# Mutations at the interface of a nanobody with acyl carrier protein

The starting design is a 114-residue nanobody modelled against acyl carrier protein from Bacillota. Every structure, contact and binding outcome described here is computed, and none has been measured.

Target sequence: MLAKLKEIIASIMKIDVSGITEASRLKEDLKADSLDKINMLMALEEAYDIEMDEDEALAFKTVGDVVEYLAKEL

Starting design: QVQLVESGGGLVQAGGSLRLSCAASGSLASMRIPGWYRQAPGKQRELVAAILRSGKTEYADSVKGRFTLSRDNAKNTVYLQMNSLKPEDTAVYYCNVYGRPQYWGQGTQVTVSS

Backbone model:
């Protein structure tokens, strides 16, 4: 799950994702803005064939929050 | 099937303003994440503004405070008001709605001269 999420982050953010852990912060560490989070939501919905709550996606603070959300949805 | 038609692009001096319109052939209120992308020459298409299901508008940091996205559900139209334009805003602007299928307009050229 984390490896696939890192691939999606790499495609959206154009950053080196090799050091990303579940503790990595989306805004502070990865510099994701709100539209980066929306792009990530759209990519995750396509990858897993799910529909995500947009307000919950914007509220994610860490990579671990995303992993936890996906674990509940899948 | 949804058709999206953009208008309002053109040539404008730096510091100027333009308002883009995107008319949808279907009910805009039922469409997800309506918004605008742009693509500058030699660059990838990027999302610049979107309306979420809650009604909140979100913007790329590069345009925040200068661009305003709004919609008129009665007219099935979204608007992008672009103020304080810079040469780096030069791009083809595409209206988009997210989903399966995703719908795109044909694009409207915005050129900002210095």
């Amino acid at each position: 799950m984390l490896a696939k999420l890192k691939e999606i982050i790499a495609s959206i953010m154009k950053i080196d994702v090799s050091g990303i852990t579940e503790a990595s912060r989306l805004k502070e560490d990865l510099k994701a803005d709100s539209l980066d989070k929306i792009n990530m939501l759209m990519a995750l919905e396509e990858a897993y064939d799910i529909e995500m709550d947009e307000d919950e996606a914007l509220a994610f603070k860490t990579v671990g929050d995303v992993v936890e959300y996906l674990a509940k949805e899948l | 099937q949804v058709q999206l038609v953009e208008s309002g692009g053109g040539l404008v001096q730096a510091g100027g303003s333009l308002r883009l319109s995107c008319a949808a052939s279907g009910s805009l209120a039922s469409m997800r994440i309506p918004g605008w992308y742009r693509q500058a020459p030699g660059k990838q298409r990027e999302l610049v503004a979107a309306i979420l299901r809650s009604g909140k508008t979100e913007y790329a940091d590069s345009v925040k405070g200068r661009f305003t996205l709004s919609r008129d559900n009665a007219k099935n139209t979204v608007y992008l008001q672009m103020n304080s334009l810079k040469p780096e805003d030069t791009a083809v602007y595409y209206c988009n709605v997210y989903g399966r299928p995703q719908y795109w307009g044909q694009g409207t050229q915005v050129t900002v001269s210095s």

Residues are numbered sequentially along each chain, without an antibody numbering scheme. The nanobody covers a helical surface where the target's hydrophobic Leu35, Ile38, Met42 and Leu58 lie among acidic residues. The binder's Ile33, Leu47, Leu52 and Tyr98 rest on this patch, while its Arg32, Arg53 and Arg100 pair with nearby carboxylates. Its Gln44 and Glu58 hydrogen-bond to the target's Lys14 and Ser34, respectively.

## 1. Alanine 50 to leucine and serine 54 to tyrosine

In CDR2, Ala50 has no steady contact and Ser54 only grazes the target's Asp55. Following these mutations, the binder is predicted to bind less tightly than the starting design, which remains the running best.

Leu50 reaches the target's Leu35 and Ile38, while Tyr54 finds no partner. Although the binder's Arg53 gains a salt bridge, its Ile33 loses the target's Ile38 and Met42, and its Leu52 loses Glu54. The added bulk may displace existing packing.

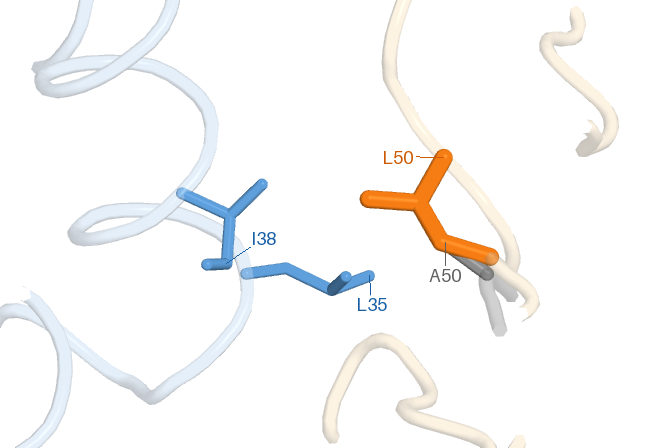
Alanine 50 to leucine beside the target's Leu35 and Ile38, with the old side chain gray, the new one orange and target residues blue. Only one of the repeated predictions is pictured each time, with dashes for its possible hydrogen bonds; the description keeps to bonds found in a majority of the models.

## 2. Leucine 52 to asparagine and arginine 100 to threonine

Leu52 in CDR2 lies against the target's Ile38, Glu54 and Leu58, and Arg100 in CDR3 pairs with its Asp49. The prediction classes this variant as strongly affinity-reducing.

No reliable pose emerges. Losing hydrophobic packing and a salt bridge together is a plausible cause, but their shares cannot be separated.

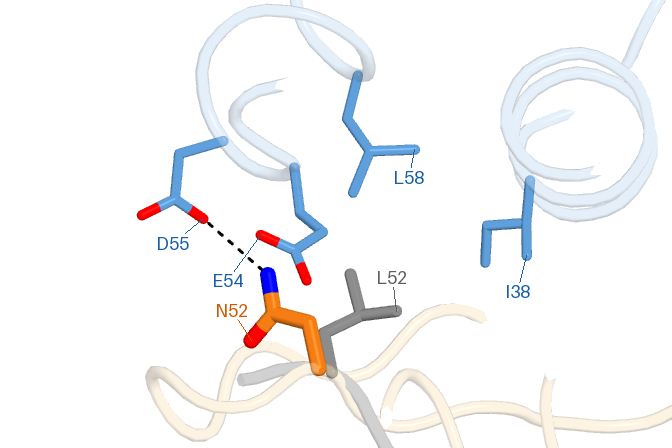
Leucine 52 to asparagine, with the target's Ile38, Glu54, Asp55 and Leu58.

## 3. Tyrosine 59 to aspartate and tyrosine 98 to arginine

Tyr59 in CDR2 brushes the target's Ser34 and Leu35; Tyr98 in CDR3 packs against and hydrogen-bonds to its Met42 and Glu45. This variant is modelled as a weaker binder than the running best.

Its placement is uncertain. Arginine may cover Met42 less well than an aromatic ring, and aspartate adds negative charge near an acidic target.

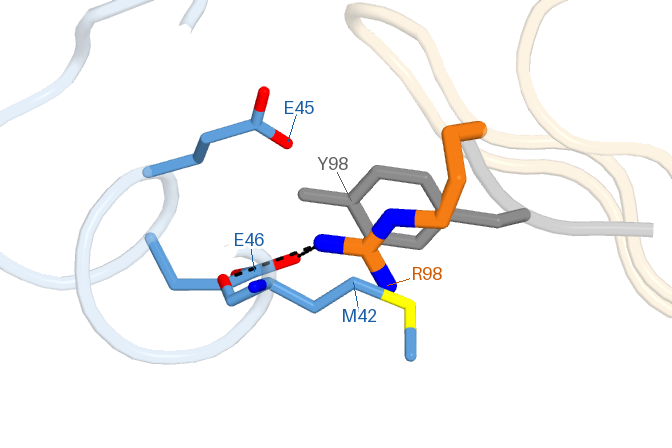
Tyrosine 98 to arginine, with the target's Met42, Glu45 and Glu46.

## 4. Arginine 32 to tryptophan and leucine 52 to valine

Arg32 in CDR1 forms salt bridges with the target's Glu45 and Glu54 and a hydrogen bond to its Met52 backbone. The binder's Leu52 sits on the hydrophobic patch. With both mutations introduced, the computed verdict is severe impairment.

The complex cannot be modelled confidently. Tryptophan cannot replace the charge pairing, and the shorter valine may fall short of the patch.

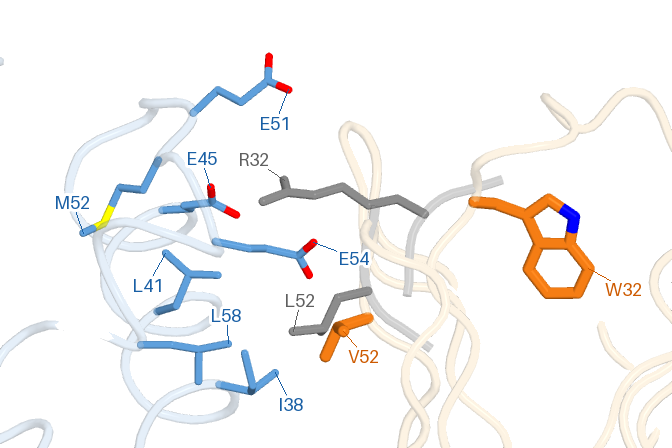
Arginine 32 to tryptophan and leucine 52 to valine, with target residues including Ile38, Glu45, Glu54 and Leu58.

## 5. Arginine 32 to histidine and isoleucine 33 to lysine

Beside the glutamate-binding Arg32, Ile33 in CDR1 contacts the target's Ile38, Met42 and Glu54. After these mutations, the binder is expected to bind far less tightly.

There is no dependable pose to inspect. Histidine is shorter than arginine and mostly neutral, while lysine would bring a charge onto hydrophobic surface; either could be costly.

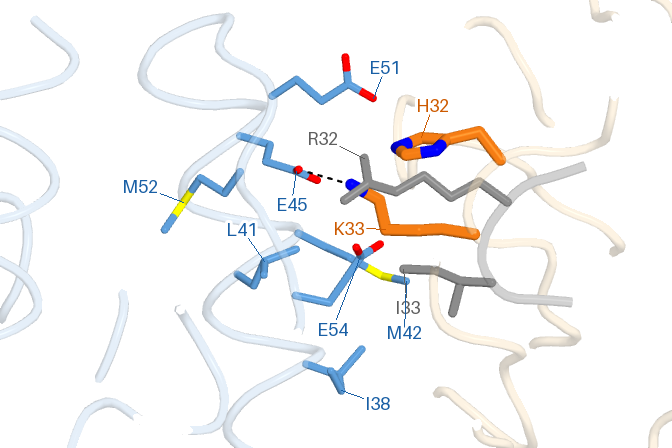
Arginine 32 to histidine and isoleucine 33 to lysine, with target residues including Ile38, Met42, Glu45 and Glu54.

## 6. Methionine 31 to tyrosine and arginine 100 to lysine

Met31 in CDR1 has no lasting contact, whereas Arg100 pairs with the target's Asp49. This variant is predicted to be affinity-enhancing, and both mutations pass into the running best.

Lys100 keeps the salt bridge, Tyr31 has no steady partner, and the binder's Glu58 gains packing against the target's Leu58. Either cation appears to suit Asp49, but the contacts do not establish which mutation helps.

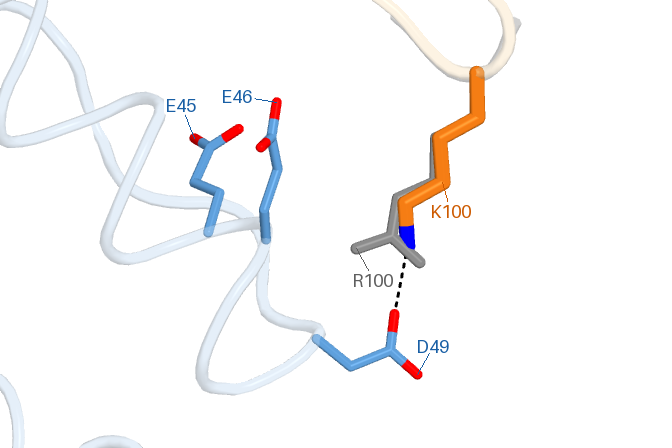
Arginine 100 to lysine, with the target's Glu45, Glu46 and Asp49.

## 7. Serine 54 to histidine and tyrosine 98 to leucine

Ser54 skims the target's Asp55, while Tyr98 covers its Met42 and Glu45 and hydrogen-bonds to the latter. The variant is computed to be a much weaker binder than the running best.

His54 makes no steady contact. Leu98 meets the target's Leu41 and Met42 but gives up Glu45, and the binder's Arg53 switches its salt bridge from Glu51 to Glu54. Hydrophobic contact alone may be insufficient at position 98.

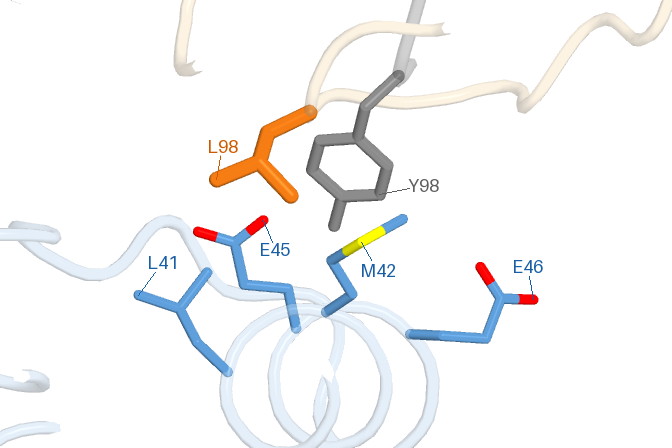
Tyrosine 98 to leucine, with the target's Leu41, Met42, Glu45 and Glu46.

## 8. Tyrosine 59 to arginine and glutamine 102 to glutamate

Tyr59 lightly touches the target's Ser34 and Leu35, and Gln102 in CDR3 has no stable partner. The predicted verdict is essentially no change, and neither mutation is retained.

Arg59 makes the same glancing contacts and Glu102 remains unengaged, suggesting that these peripheral positions tolerate some substitution.

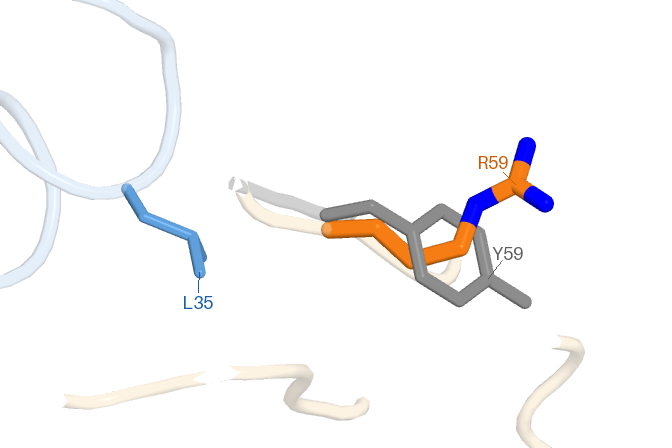
Tyrosine 59 to arginine, with the target's Leu35.

## 9. Isoleucine 33 to threonine and tyrosine 59 to glycine

Ile33 rests on the target's Ile38, Met42 and Glu54, while Tyr59 borders its Ser34 and Leu35. So mutated, the binder is predicted to hold the target much less tightly.

The pose is unresolved. Threonine offers the patch less nonpolar surface, and glycine may loosen the binder's backbone.

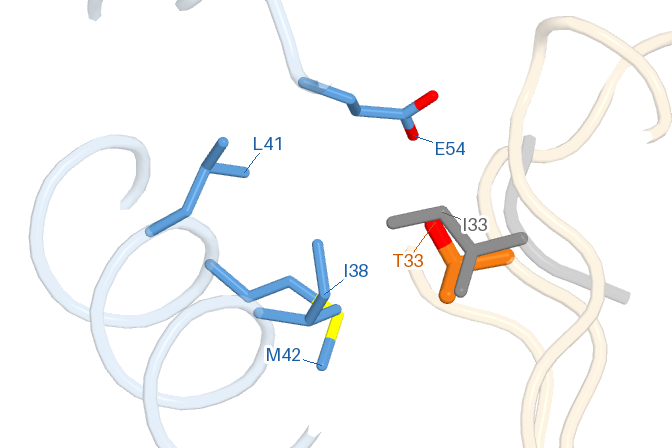
Isoleucine 33 to threonine, with the target's Ile38, Leu41, Met42 and Glu54.

## 10. Serine 54 to proline and tyrosine 98 to aspartate

Ser54 scarcely meets the target's Asp55, whereas Tyr98 engages its Met42 and Glu45. The computed classification is strongly affinity-reducing.

No trustworthy arrangement is found. Aspartate probably sacrifices packing and faces repulsion from Glu45, while proline may distort CDR2.

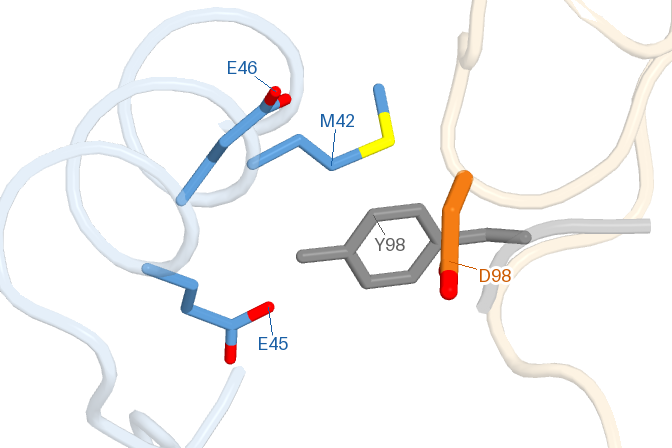
Tyrosine 98 to aspartate, with the target's Met42, Glu45 and Glu46.

## 11. Arginine 32 to tyrosine and tyrosine 98 to lysine

Arg32 bridges the target's Glu45 and Glu54, and Tyr98 contacts its Met42 and Glu45. This variant is expected to be a far weaker binder than the running best.

It cannot be placed with confidence. The pair still supplies one cation and one aromatic ring, which suggests that their locations matter more than overall composition.

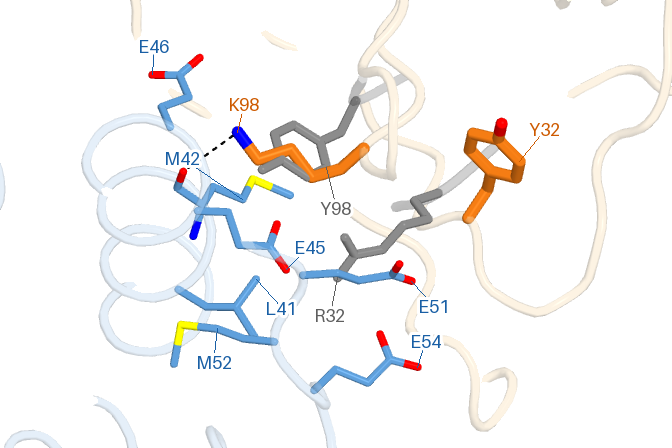
Arginine 32 to tyrosine and tyrosine 98 to lysine, with target residues including Met42, Glu45 and Glu54.

## 12. Serine 54 to glycine and tyrosine 98 to aspartate

Ser54 again borders the target's Asp55, and Tyr98 lies over its Met42 and Glu45. The modelled verdict for these mutations is a large impairment.

Gly54 has no steady partner and Asp98 only grazes Met42. The binder's Arg53 and Lys100 gain salt bridges to the target's Glu54 and Glu46, but these apparently cannot offset the missing ring and the contacts lost elsewhere.

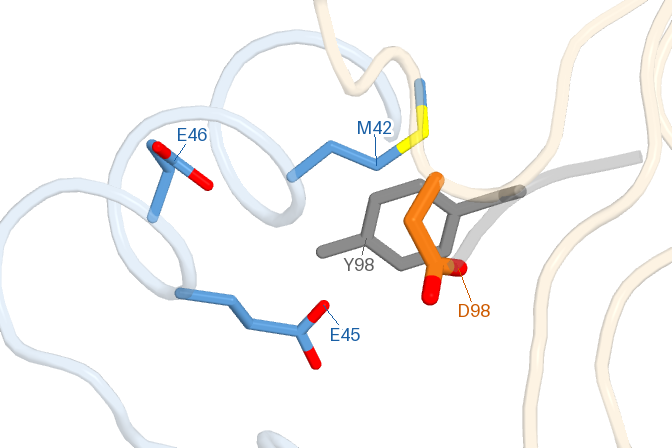
Tyrosine 98 to aspartate, beside the target's Met42, Glu45 and Glu46.

## 13. Serine 30 to alanine and isoleucine 33 to leucine

Ser30 in CDR1 has no persistent contact; Ile33 touches the target's Ile38, Met42 and Glu54. Following these mutations, the binder is predicted to bind more tightly, and it becomes the running best.

Leu33 keeps the same partners, Ala30 gains none, and the binder's Leu52 loses the target's Leu58. Leucine may fit the patch better, but the contacts do not explain the gain, and neither mutation is tested alone.

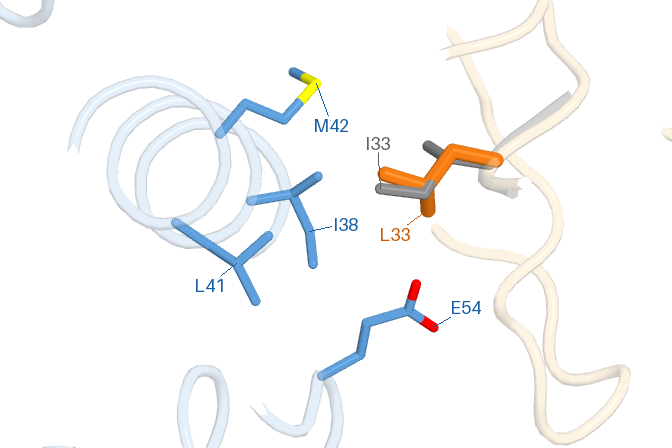
Isoleucine 33 to leucine, with the target's Ile38, Leu41, Met42 and Glu54.

## 14. Glutamate 58 to phenylalanine and proline 101 to arginine

Glu58 in CDR2 hydrogen-bonds to the target's Ser34 and rests against it and Leu58. Pro101 in CDR3 has no steady contact. The variant is classed as strongly reducing predicted affinity.

Its binding geometry is uncertain. Phenylalanine cannot keep the side-chain hydrogen bond, and removing proline may alter CDR3.

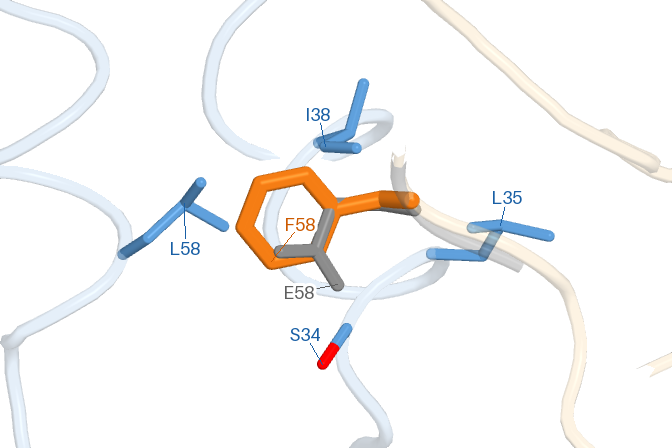
Glutamate 58 to phenylalanine, with the target's Ser34, Leu35, Ile38 and Leu58.

## 15. Glutamate 58 to phenylalanine and glycine 99 to arginine

Glu58 contacts the target's Ser34 and Leu58, while Gly99 in CDR3 has no regular partner. This variant is modelled as a much weaker binder than the running best.

Phe58 touches Ser34 without the hydrogen bond, and Arg99 remains unengaged. Despite new contacts elsewhere, the binder's Leu52 leaves the target's Ile38 and Glu54, and its Gln44 loses Lys14. The ring may unsettle neighbouring packing.

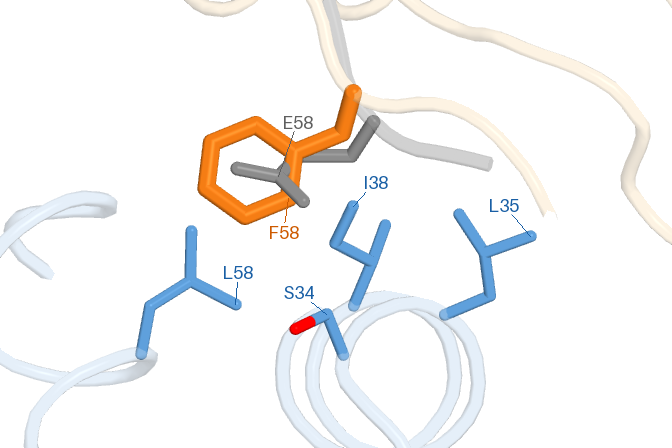
Glutamate 58 to phenylalanine, beside the target's Ser34, Leu35, Ile38 and Leu58.

## 16. Threonine 57 to isoleucine and glutamate 58 to phenylalanine

Thr57 in CDR2 has no steady contact and adjoins Glu58, the partner of the target's Ser34 and Leu58. If both are mutated, the predicted verdict is severe impairment.

The pose shifts, leaving Phe58 against the target's Leu58 and Ile57 unengaged. Hydrogen bonds to the target's Ser34 and Lys14 disappear, as does the binder's Leu52 contact with Ile38. Phe58, common to three poor variants, is the likeliest cause.

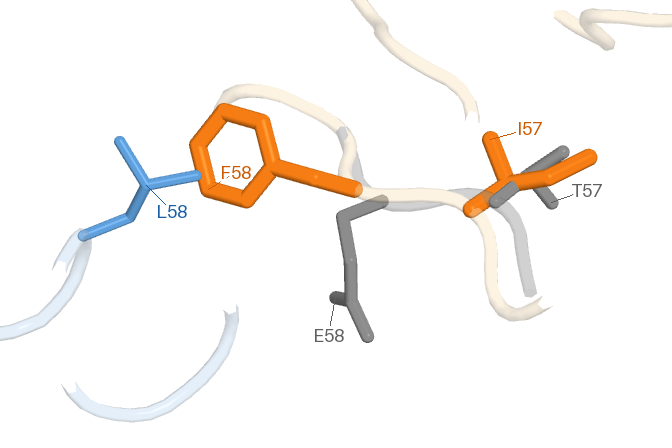
Threonine 57 to isoleucine and glutamate 58 to phenylalanine near the target's Leu58, with the old binder laid onto the new pose.

## The final design and the target's preferences

The best design is variant 13, carrying Ala30, Tyr31, Leu33 and Lys100. It is predicted to bind far better than the start, and its interface is modelled with moderate confidence.

Final design: QVQLVESGGGLVQAGGSLRLSCAASGSLAAYRLPGWYRQAPGKQRELVAAILRSGKTEYADSVKGRFTLSRDNAKNTVYLQMNSLKPEDTAVYYCNVYGKPQYWGQGTQVTVSS

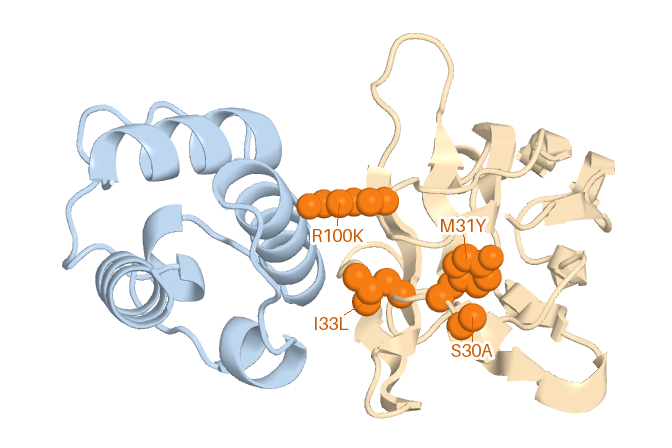
The final complex, with the target pale blue, the binder pale orange and side chains that differ from the start as orange spheres.

The predictions favor a hydrophobic centre bordered by well-placed cations, although paired mutations make each positional preference an inference. Leucines at binder positions 33 and 52 together cover the target's Ile38, Met42 and Glu54, and tyrosine at 98 combines packing against Met42 with a hydrogen bond to Glu45. Around them, the favored residues are arginine at 32 for the target's Glu45 and Glu54, lysine or arginine at 100 for Asp49, and glutamate at 58 for Ser34. The binder's Gln44, Leu47, Arg53 and Asp61 also make contacts but are untested.

The predictions disfavor polar or smaller residues at 33 and 52, loss of the cation at 32 or 100, replacement of Tyr98, phenylalanine at 58 and possibly extra bulk at 50. Conservative changes that preserve the main contacts fare best, whereas extra positive charge brings no predicted gain in these variants, despite the acidic target.